# Shaping a Minibinder for the McjB C-Terminal Domain

The surface covered by this binder combines a patch of β-strands, a loop bearing a phenylalanine, and neighboring helices, with basic side chains scattered among nonpolar ones. It belongs to the microcin J25-processing protein McjB C-terminal domain-containing protein from Actinomycetes. All structures and binding effects described here are computed, not measured.

Target sequence: MKARATALVKPAGNTFSGLPAAFSVLVAKVLGRQSPHRIRRVLTAVSRGARPATLAEAEAAHRAVLGSSVMMAGDGCLPRSIAVALLCRLRGRWPTWHVGAQIHPFRAHSWVVAEGVAVGETGDMSRWKSLITVGSQGDPR

Starting binder, 63 residues: MSKEEKEFLIEFLEFYKKNSGKMPKSHEELEKELKEGKEVDEERVEDFVWDIYKYAKKNGKAF

Computed backbone of the complex, before any changes:
Amino acid sequence: MKARATALVKPAGNTFSGLPAAFSVLVAKVLGRQSPHRIRRVLTAVSRGARPATLAEAEAAHRAVLGSSVMMAGDGCLPRSIAVALLCRLRGRWPTWHVGAQIHPFRAHSWVVAEGVAVGETGDMSRWKSLITVGSQGDPR
Amino acid sequence: MSKEEKEFLIEFLEFYKKNSGKMPKSHEELEKELKEGKEVDEERVEDFVWDIYKYAKKNGKAF
């Protein structure tokens, strides 16, 4: 069975991205421990005023997050997707943030989308249903 | 809520019932409301969504 989205190969020292990625990772880990209502509310508020991220911007943020923390490569999709969104926000942008699931087979996942593309995902995303969404402009749909 | 979304949630609720071995009262009520076409409590939906995620994480299925 192929790994779905964000099934990560541990990065072998990707491009150094510096302190903004490390900061985003730290904040995302703290936020990821909060209740779902609080996570959604905070991300909605933080996304206000940001322009939609391009695919290139979201992909760069994704690589930077993975490069700044080995734990993000293996530690779970929720803190990782939050870190990617927060790093984009520090750069004035926002990708669409998702938490979702599929049944056949049962999996849960969190990811970001830019320009209609699920960033850093290698599998078939058509089976995933988004259950919580925070897009640019702060209106989760 | 679209018909497709309701059917999807019902499918997840049945999966949860069968595989977790328990079904909290709030989730039973959500399923009943969905099947009867009644107005659905959005907070109850979100609580269930979070339980699905936590269940997946506990069983090594959150990726």
């Amino acid at each position: 069975m192929k790994a779905r989205a964000t099934a990560l190969v541990k990065p072998a020292g990707n491009t150094f991205s510096g302190l903004p990625a490390a900061f985003s990772v730290l904040v995302a880990k703290v936020l990821g421990r909060q209740s779902p209502h609080r996570i959604r509310r905070v991300l909605t508020a933080v996304s206000r005023g940001a322009r939609p991220a391009t695919l290139a911007e979201a992909e760069a943020a994704h690589r930077a997050v993975l490069g700044s923390s080995v734990m993000m490569a293996g530690d779970g999709c929720l803190p990782r997707s939050i870190a990617v969104a927060l790093l984009c926000r520090l750069r004035g942008r926002w990708p669409t943030w998702h938490v979702g699931a599929q049944i056949h087979p049962f999996r849960a996942h969190s990811w970001v989308v830019a320009e209609g593309v699920a960033v850093g995902e290698t599998g078939d995303m058509s089976r995933w249903k988004s259950l919580i969404t925070v897009g640019s402009q702060g209106d989760p749909r | 809520m679209s018909k497709e979304e309701k059917e999807f949630l019902i499918e997840f609720l049945e999966f949860y019932k069968k595989n977790s071995g328990k079904m909290p009262k709030s989730h039973e009520e959500l399923e009943k409301e969905l099947k009867e076409g009644k107005e659905v409590d959005e907070e109850r939906v979100e609580d269930f969504v979070w339980d699905i995620y936590k269940y997946a994480k506990k069983n090594g299925k959150a990726f």

Binder helix 1 lies against target A101 to H104, F106, K129 and L131. Helix 3 reaches from target H37 and R40 to F106 and A108, and the binder's terminal loop forms backbone hydrogen bonds with target A108. Each candidate is made from, and compared with, the best design so far, called the reference.

## 1. Candidate F12→R/A62→N

Binder F12, in helix 1, rests against target A101, Q102, I103 and F106, while A62 in the terminal loop grazes target A108. The pair is computed to be strongly unfavorable and is discarded. No reliable binding geometry emerges. Placing a charge in largely nonpolar surroundings may be responsible, but neither mutation is tested alone.

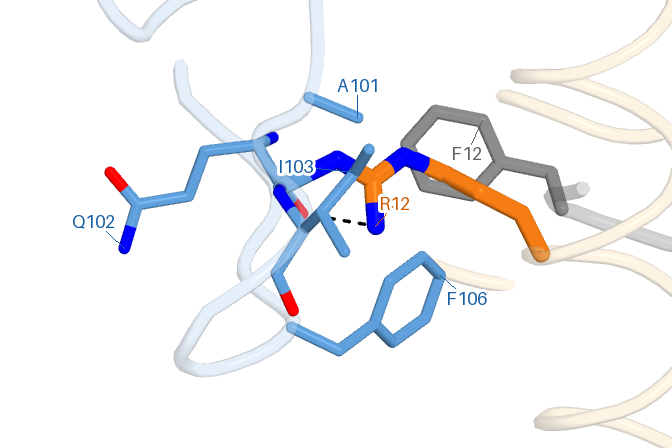
F12→R beside target A101, Q102, I103 and F106, with the old side chain gray, the new one orange and target residues blue. These views use one predicted model apiece and draw its polar contacts as dashes; the text counts only contacts that most of the models share.

## 2. Candidate V49→M/A56→W

In helix 3, V49 contacts target L131 and I132, and A56 contacts target F106 and A108. These mutations are expected to reduce affinity greatly, so the reference stands. The binder cannot be placed with confidence, perhaps because one or both larger side chains crowd the helix off the surface.

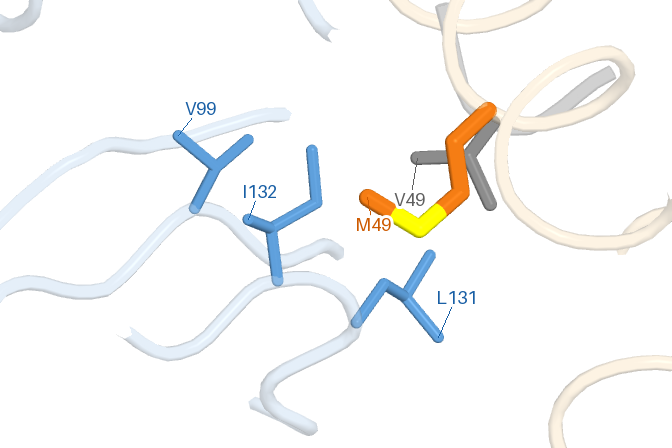
V49→M near target V99, L131 and I132.

## 3. Candidate A56→L/K61→Q

Binder A56 sits against target F106 and A108, while loop residue K61 touches target F106 and the similarly charged R107. Predicted affinity is essentially unchanged, and the pair is not kept. L56 adds contact with target R107, and Q61 hydrogen-bonds to the target F106 backbone. However, binder I52 and Y55 lose contact with that phenylalanine, which may offset any relief from charge repulsion.

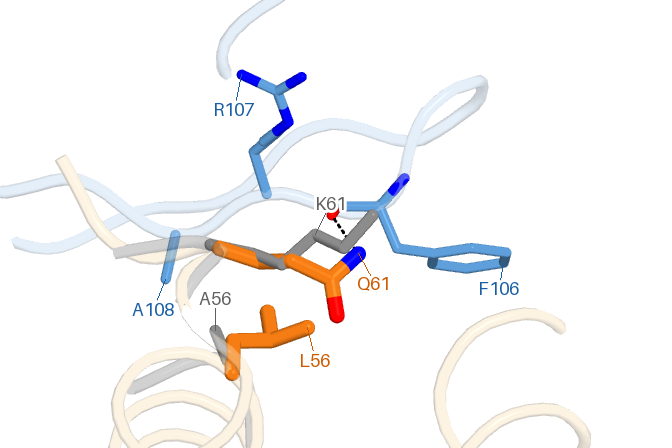
A56→L/K61→Q alongside target F106, R107 and A108.

## 4. Candidate E46→D/Y53→W

On helix 3, E46 hydrogen-bonds to target H37 and forms a salt bridge with R40, while Y53 lies against target L78 and A108. The combination is expected to enhance affinity greatly and becomes the reference.

D46 preserves both polar interactions and also touches target P36. W53 extends its reach to target C77, V99, H109 and S110. Nearby, binder E42 gains a salt bridge with target R40, and binder E43 meets target H37. The larger indole plausibly fills its site better, and the shorter acid may let the helix sit closer, although their contributions are not separated here.

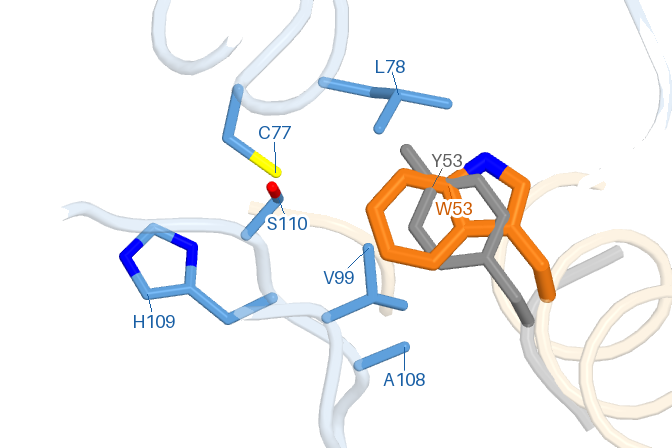
Y53→W among target C77, L78, V99, A108, H109 and S110.

## 5. Candidate W50→F

The indole of binder W50, in helix 3, lies against target P36. Its replacement is computed to be unfavorable, and the reference keeps tryptophan. F50 still meets the same proline, so the contacts offer no clear explanation.

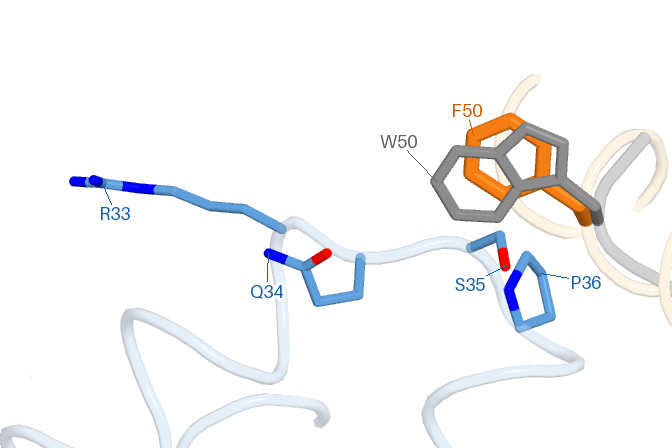
W50→F beside target R33, Q34, S35 and P36.

## 6. Candidate F8→D

In the reference, F8 of helix 1 leans on target K129. This mutation is expected to enhance affinity and is carried forward. D8 retains the contact, with no salt bridge at this stage. An acid may complement the nearby positive charge, though the contacts alone do not establish why it helps.

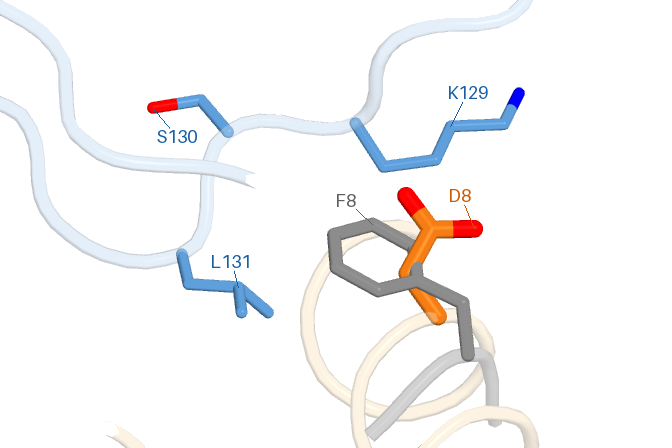
F8→D near target K129, S130 and L131.

## 7. Candidate I52→V

Binder I52, in helix 3, touches target F106. Shortening it is expected to reduce affinity, so isoleucine stays. V52 still reaches that residue, but binder V49 loses target P36, while binder F63 gains a backbone hydrogen bond with target C77. With one carbon fewer, valine probably fits less snugly against the aromatic ring.

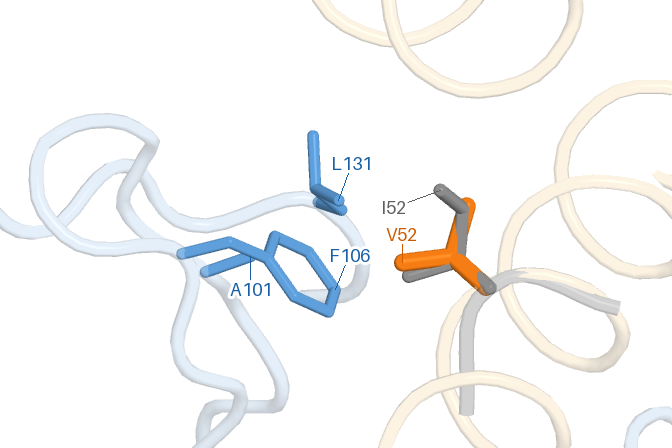
I52→V with target A101, F106 and L131.

## 8. Candidate E42→W/W50→T

Binder E42 forms a salt bridge with target R40, and W50, two turns along helix 3, covers target S35 and P36. The pair is computed to be unfavorable and is set aside. W42 finds no stable partner, T50 keeps only target P36, and binder E43 loses target H37. Either the missing charge pair or the smaller nonpolar surface could account for the decline.

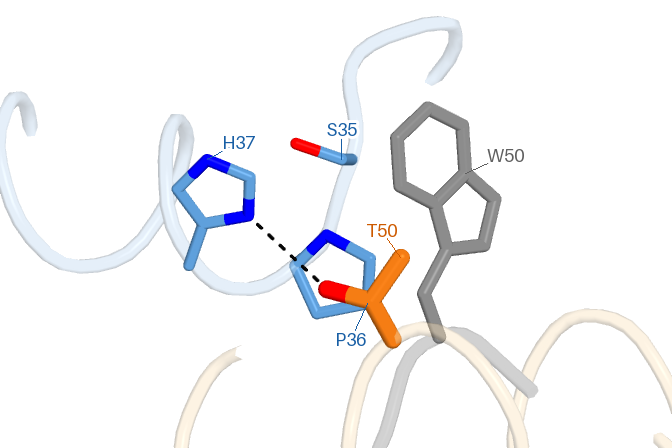
W50→T next to target S35, P36 and H37.

## 9. Candidate E43→H/D46→H

Both of these helix 3 acids touch target H37, and D46 also pairs with target R40. Two histidines in their place are expected to reduce affinity, leaving the reference unchanged. Each hydrogen-bonds to target H37, and H46 also to target R40, but position 46 loses its salt bridge and binder E42 loses packing against that arginine. Mostly neutral histidine seems a poor substitute for an acid at this basic patch.

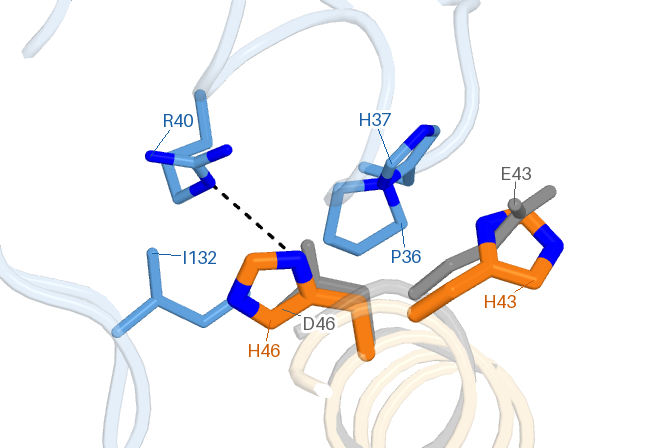
E43→H/D46→H facing target P36, H37, R40 and I132.

## 10. Candidate W53→F

Binder W53 nestles among target C77, L78, V99, A108 and H109. The smaller ring is computed to be unfavorable and is not adopted. F53 no longer reaches target L78, and binder V49 loses target P36, although binder F63 gains a backbone hydrogen bond with target C77. This single mutation suggests that the site rewards the full breadth of an indole.

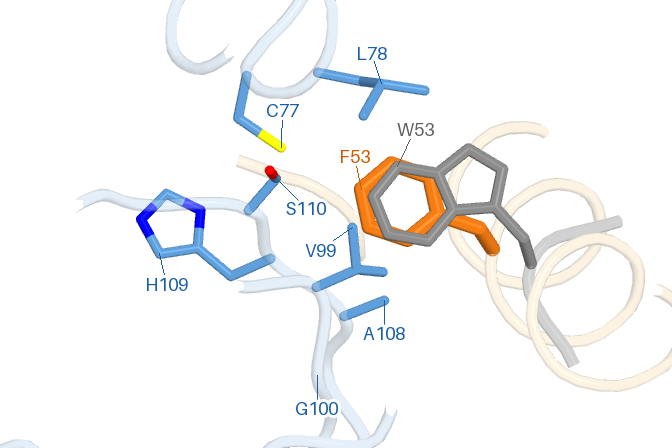
W53→F among target C77, L78, V99, A108 and H109.

## 11. Candidate E42→H/A56→I

Toward opposite ends of helix 3, E42 pairs with target R40 and A56 touches target F106. Together the mutations are expected to reduce affinity sharply, and both are dropped. The binder shifts, bringing H42 to target H37 and I56 to target C77 and A108, while helix 1 exchanges several partners. The lost salt bridge, a β-branched side chain in a close fit, or both may drive the movement.

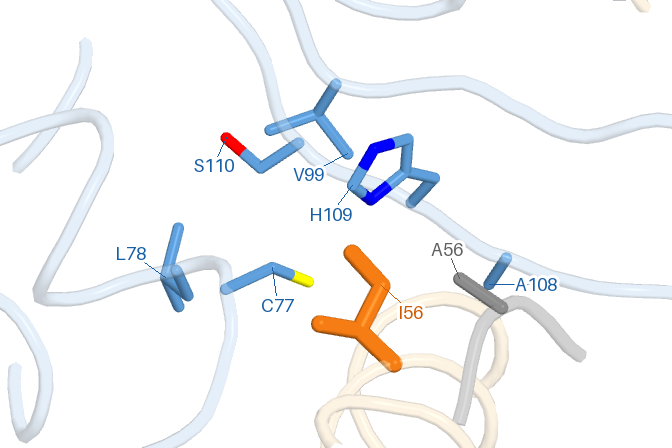
A56→I near target C77, L78, V99 and A108, with the old binder superimposed on the new pose.

## 12. Candidate F12→V/F63→V

Binder F12 now contacts target A101 to I103, K129 and L131. Terminal F63 rests on target R107 and hydrogen-bonds through its backbone to target A108 and H109. The double mutation is computed to be favorable and gives a new reference.

V12 retains target A101 and L131, while V63 keeps the bond to target A108 and settles against H109 and W128. Binder D8 and E11 both gain salt bridges with target K129. A smaller residue at position 12 may let these acids approach the lysine, but the new terminal packing could matter as much.

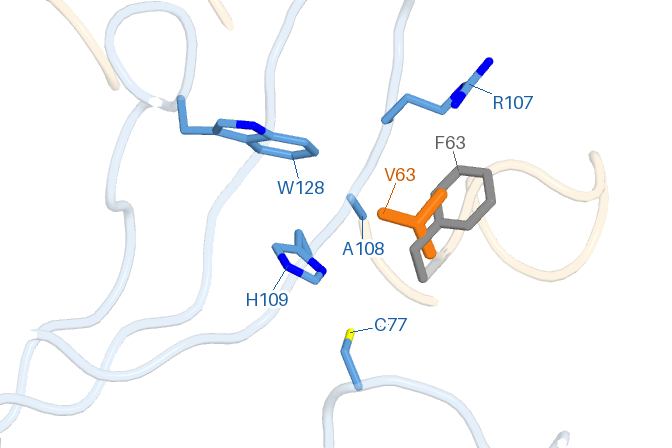
F63→V with target C77, R107, A108, H109 and W128.

## 13. Candidate D8→E/D46→V

Binder D8 pairs with target K129, while D46 pairs with target R40 and hydrogen-bonds to H37. The computed effect is strongly unfavorable, so both aspartates remain. E8 and V46 still touch these partners but lose the polar interactions. Binder E43 picks up a hydrogen bond to target H37 and salt bridges to target R40 and R41, apparently without making up the loss.

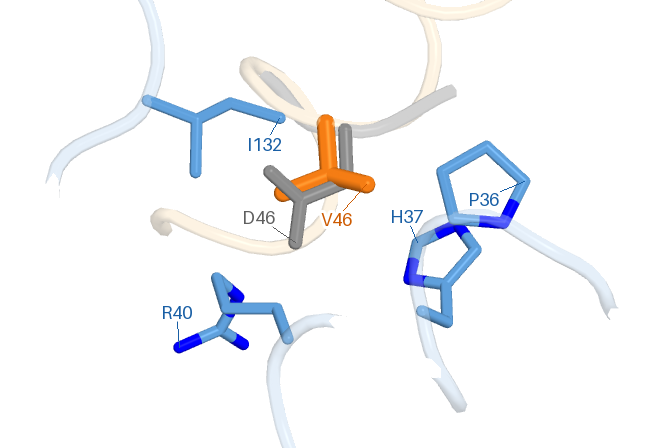
D46→V facing target P36, H37, R40 and I132.

## 14. Candidate W50→F/A62→V

Binder W50 covers target S35 and P36, whereas A62 only brushes target A108. This pair is expected to enhance affinity, and both mutations enter the reference. F50 keeps only target P36, and V62 lightly touches target C77 and A108, contacts that hardly explain the gain. Since W50→F alone is computed to be unfavorable in candidate 5, the difference may come from V62 or from the mutations adopted in between.

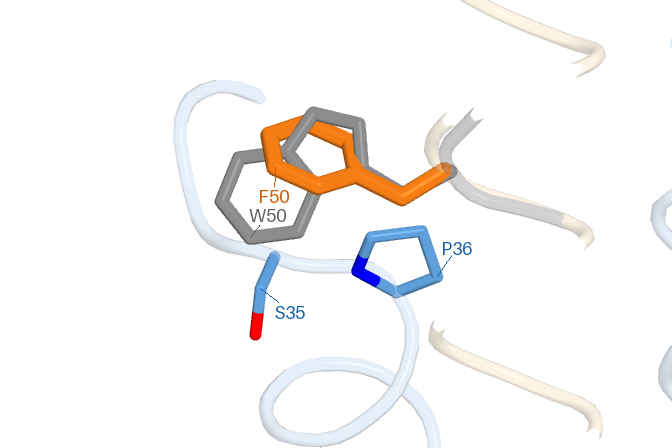
W50→F against target S35 and P36.

## 15. Candidate E42→G/A56→R

Binder E42 maintains its salt bridge with target R40, and A56 its contact with target F106. Replacing them is computed to be highly unfavorable, and the reference holds. G42 scarcely reaches its former partner, while R56 lies against the positive target R107. Charge repulsion, the lost salt bridge and glycine's weak helix propensity are all plausible costs.

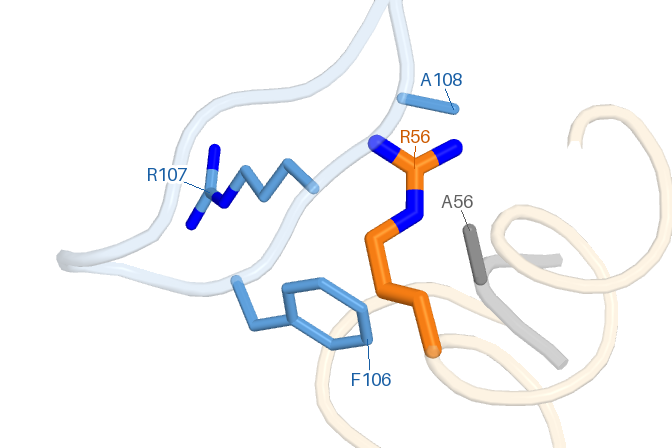
A56→R beside target F106, R107 and A108.

## 16. Candidate V12→S/E43→R

Binder V12 touches target A101 and L131, and E43 touches target H37. Affinity is expected to stay about the same, and neither mutation is retained. S12 keeps target L131 and R43 keeps target H37, while binder D8 loses its salt bridge. Both mutated positions appear fairly tolerant, unless opposing effects cancel.

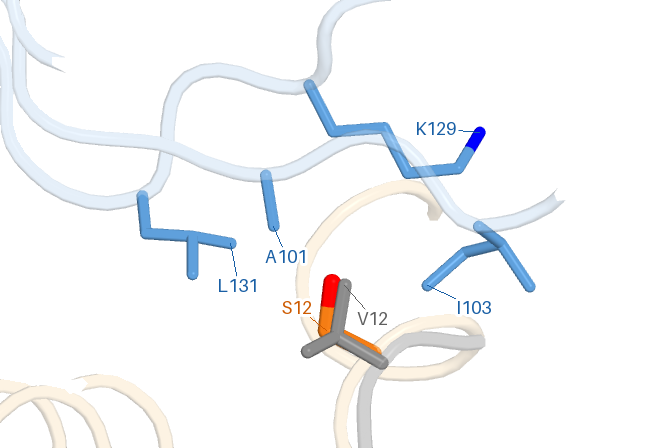
V12→S near target A101, I103, K129 and L131.

## 17. Candidate E43→R/W53→H

Binder E43 lies against target H37, while W53 spans target C77, L78, V99, A108 and H109. The mutations are expected to reduce affinity and are not kept. H53 gains a hydrogen bond to the target G100 backbone but loses target C77 and L78, and R43 approaches the positive target R41. Candidates 10 and 16 point toward the smaller ring as the likelier cause, though repulsion may contribute.

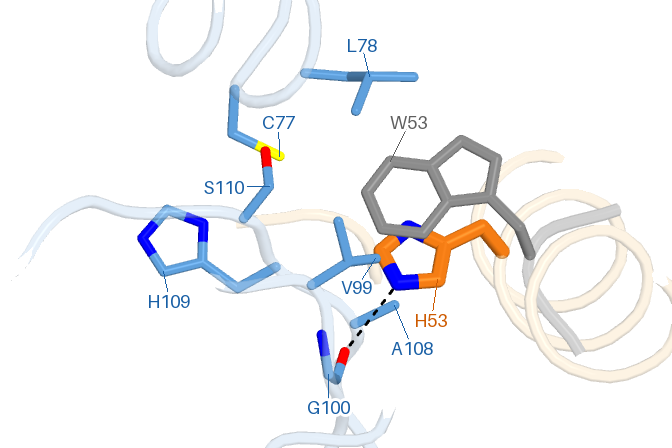
W53→H among target C77, L78, V99, G100, A108 and H109.

## 18. Candidate D8→W

Binder D8 forms a salt bridge with target K129. Tryptophan here is computed to be roughly neutral, so aspartate stays. W8 spreads over target A101 to I103, K129 and L131 and hydrogen-bonds to the backbone of target K129 and S130. Binder positions 8 and 11 both lose their salt bridges, suggesting an even trade of charge pairing for packing.

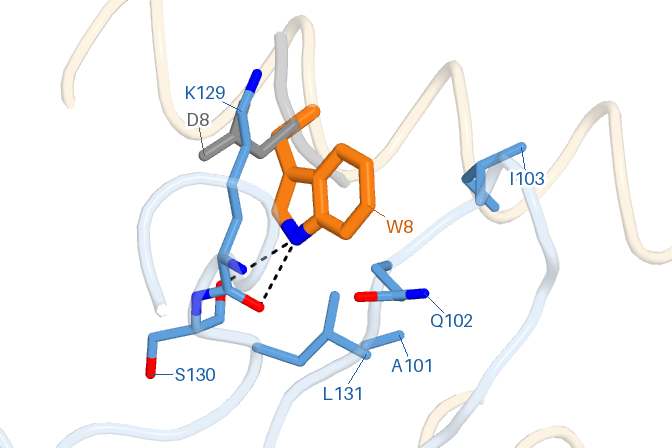
D8→W with target A101, Q102, I103, K129, S130 and L131.

## The resulting design

Candidate 14 is the overall best, carrying F8→D/F12→V/E46→D/W50→F/Y53→W/A62→V/F63→V. Its interface is predicted with confidence, and these mutations together are expected to enhance affinity greatly over the start.

Final sequence: MSKEEKEDLIEVLEFYKKNSGKMPKSHEELEKELKEGKEVDEERVDDFVFDIWKYAKKNGKVV

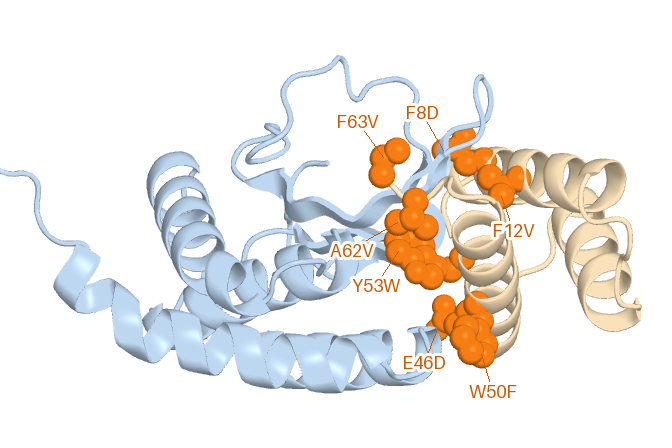
The final complex, with the target pale blue, the binder pale orange and side chains that differ from the start as orange spheres.

## What this target wants from a binder

The predictions favor an interface carried by binder helix 3. They prefer tryptophan at 53, reaching from target L78 to H109, and isoleucine over valine at 52, against target F106. Acids at binder positions 42 and 46 suit target R40, and every candidate lacking either is computed to be unfavorable, though always alongside another mutation.

Supporting contacts come from acids at binder positions 8 and 11 near target K129, although tryptophan at 8 fares similarly. Valines at 12 and 63 are favored as a pair, with the terminal loop hydrogen-bonded to the target A108 backbone. The preferred aromatic residue at binder position 50 depends on context.

The predictions argue against smaller rings at 53 and, less directly, against arginine at 12 or methionine at 49. Alanine is the safest choice at 56: leucine is tolerated in one pairing, but tryptophan, isoleucine and arginine each accompany a large predicted loss of affinity.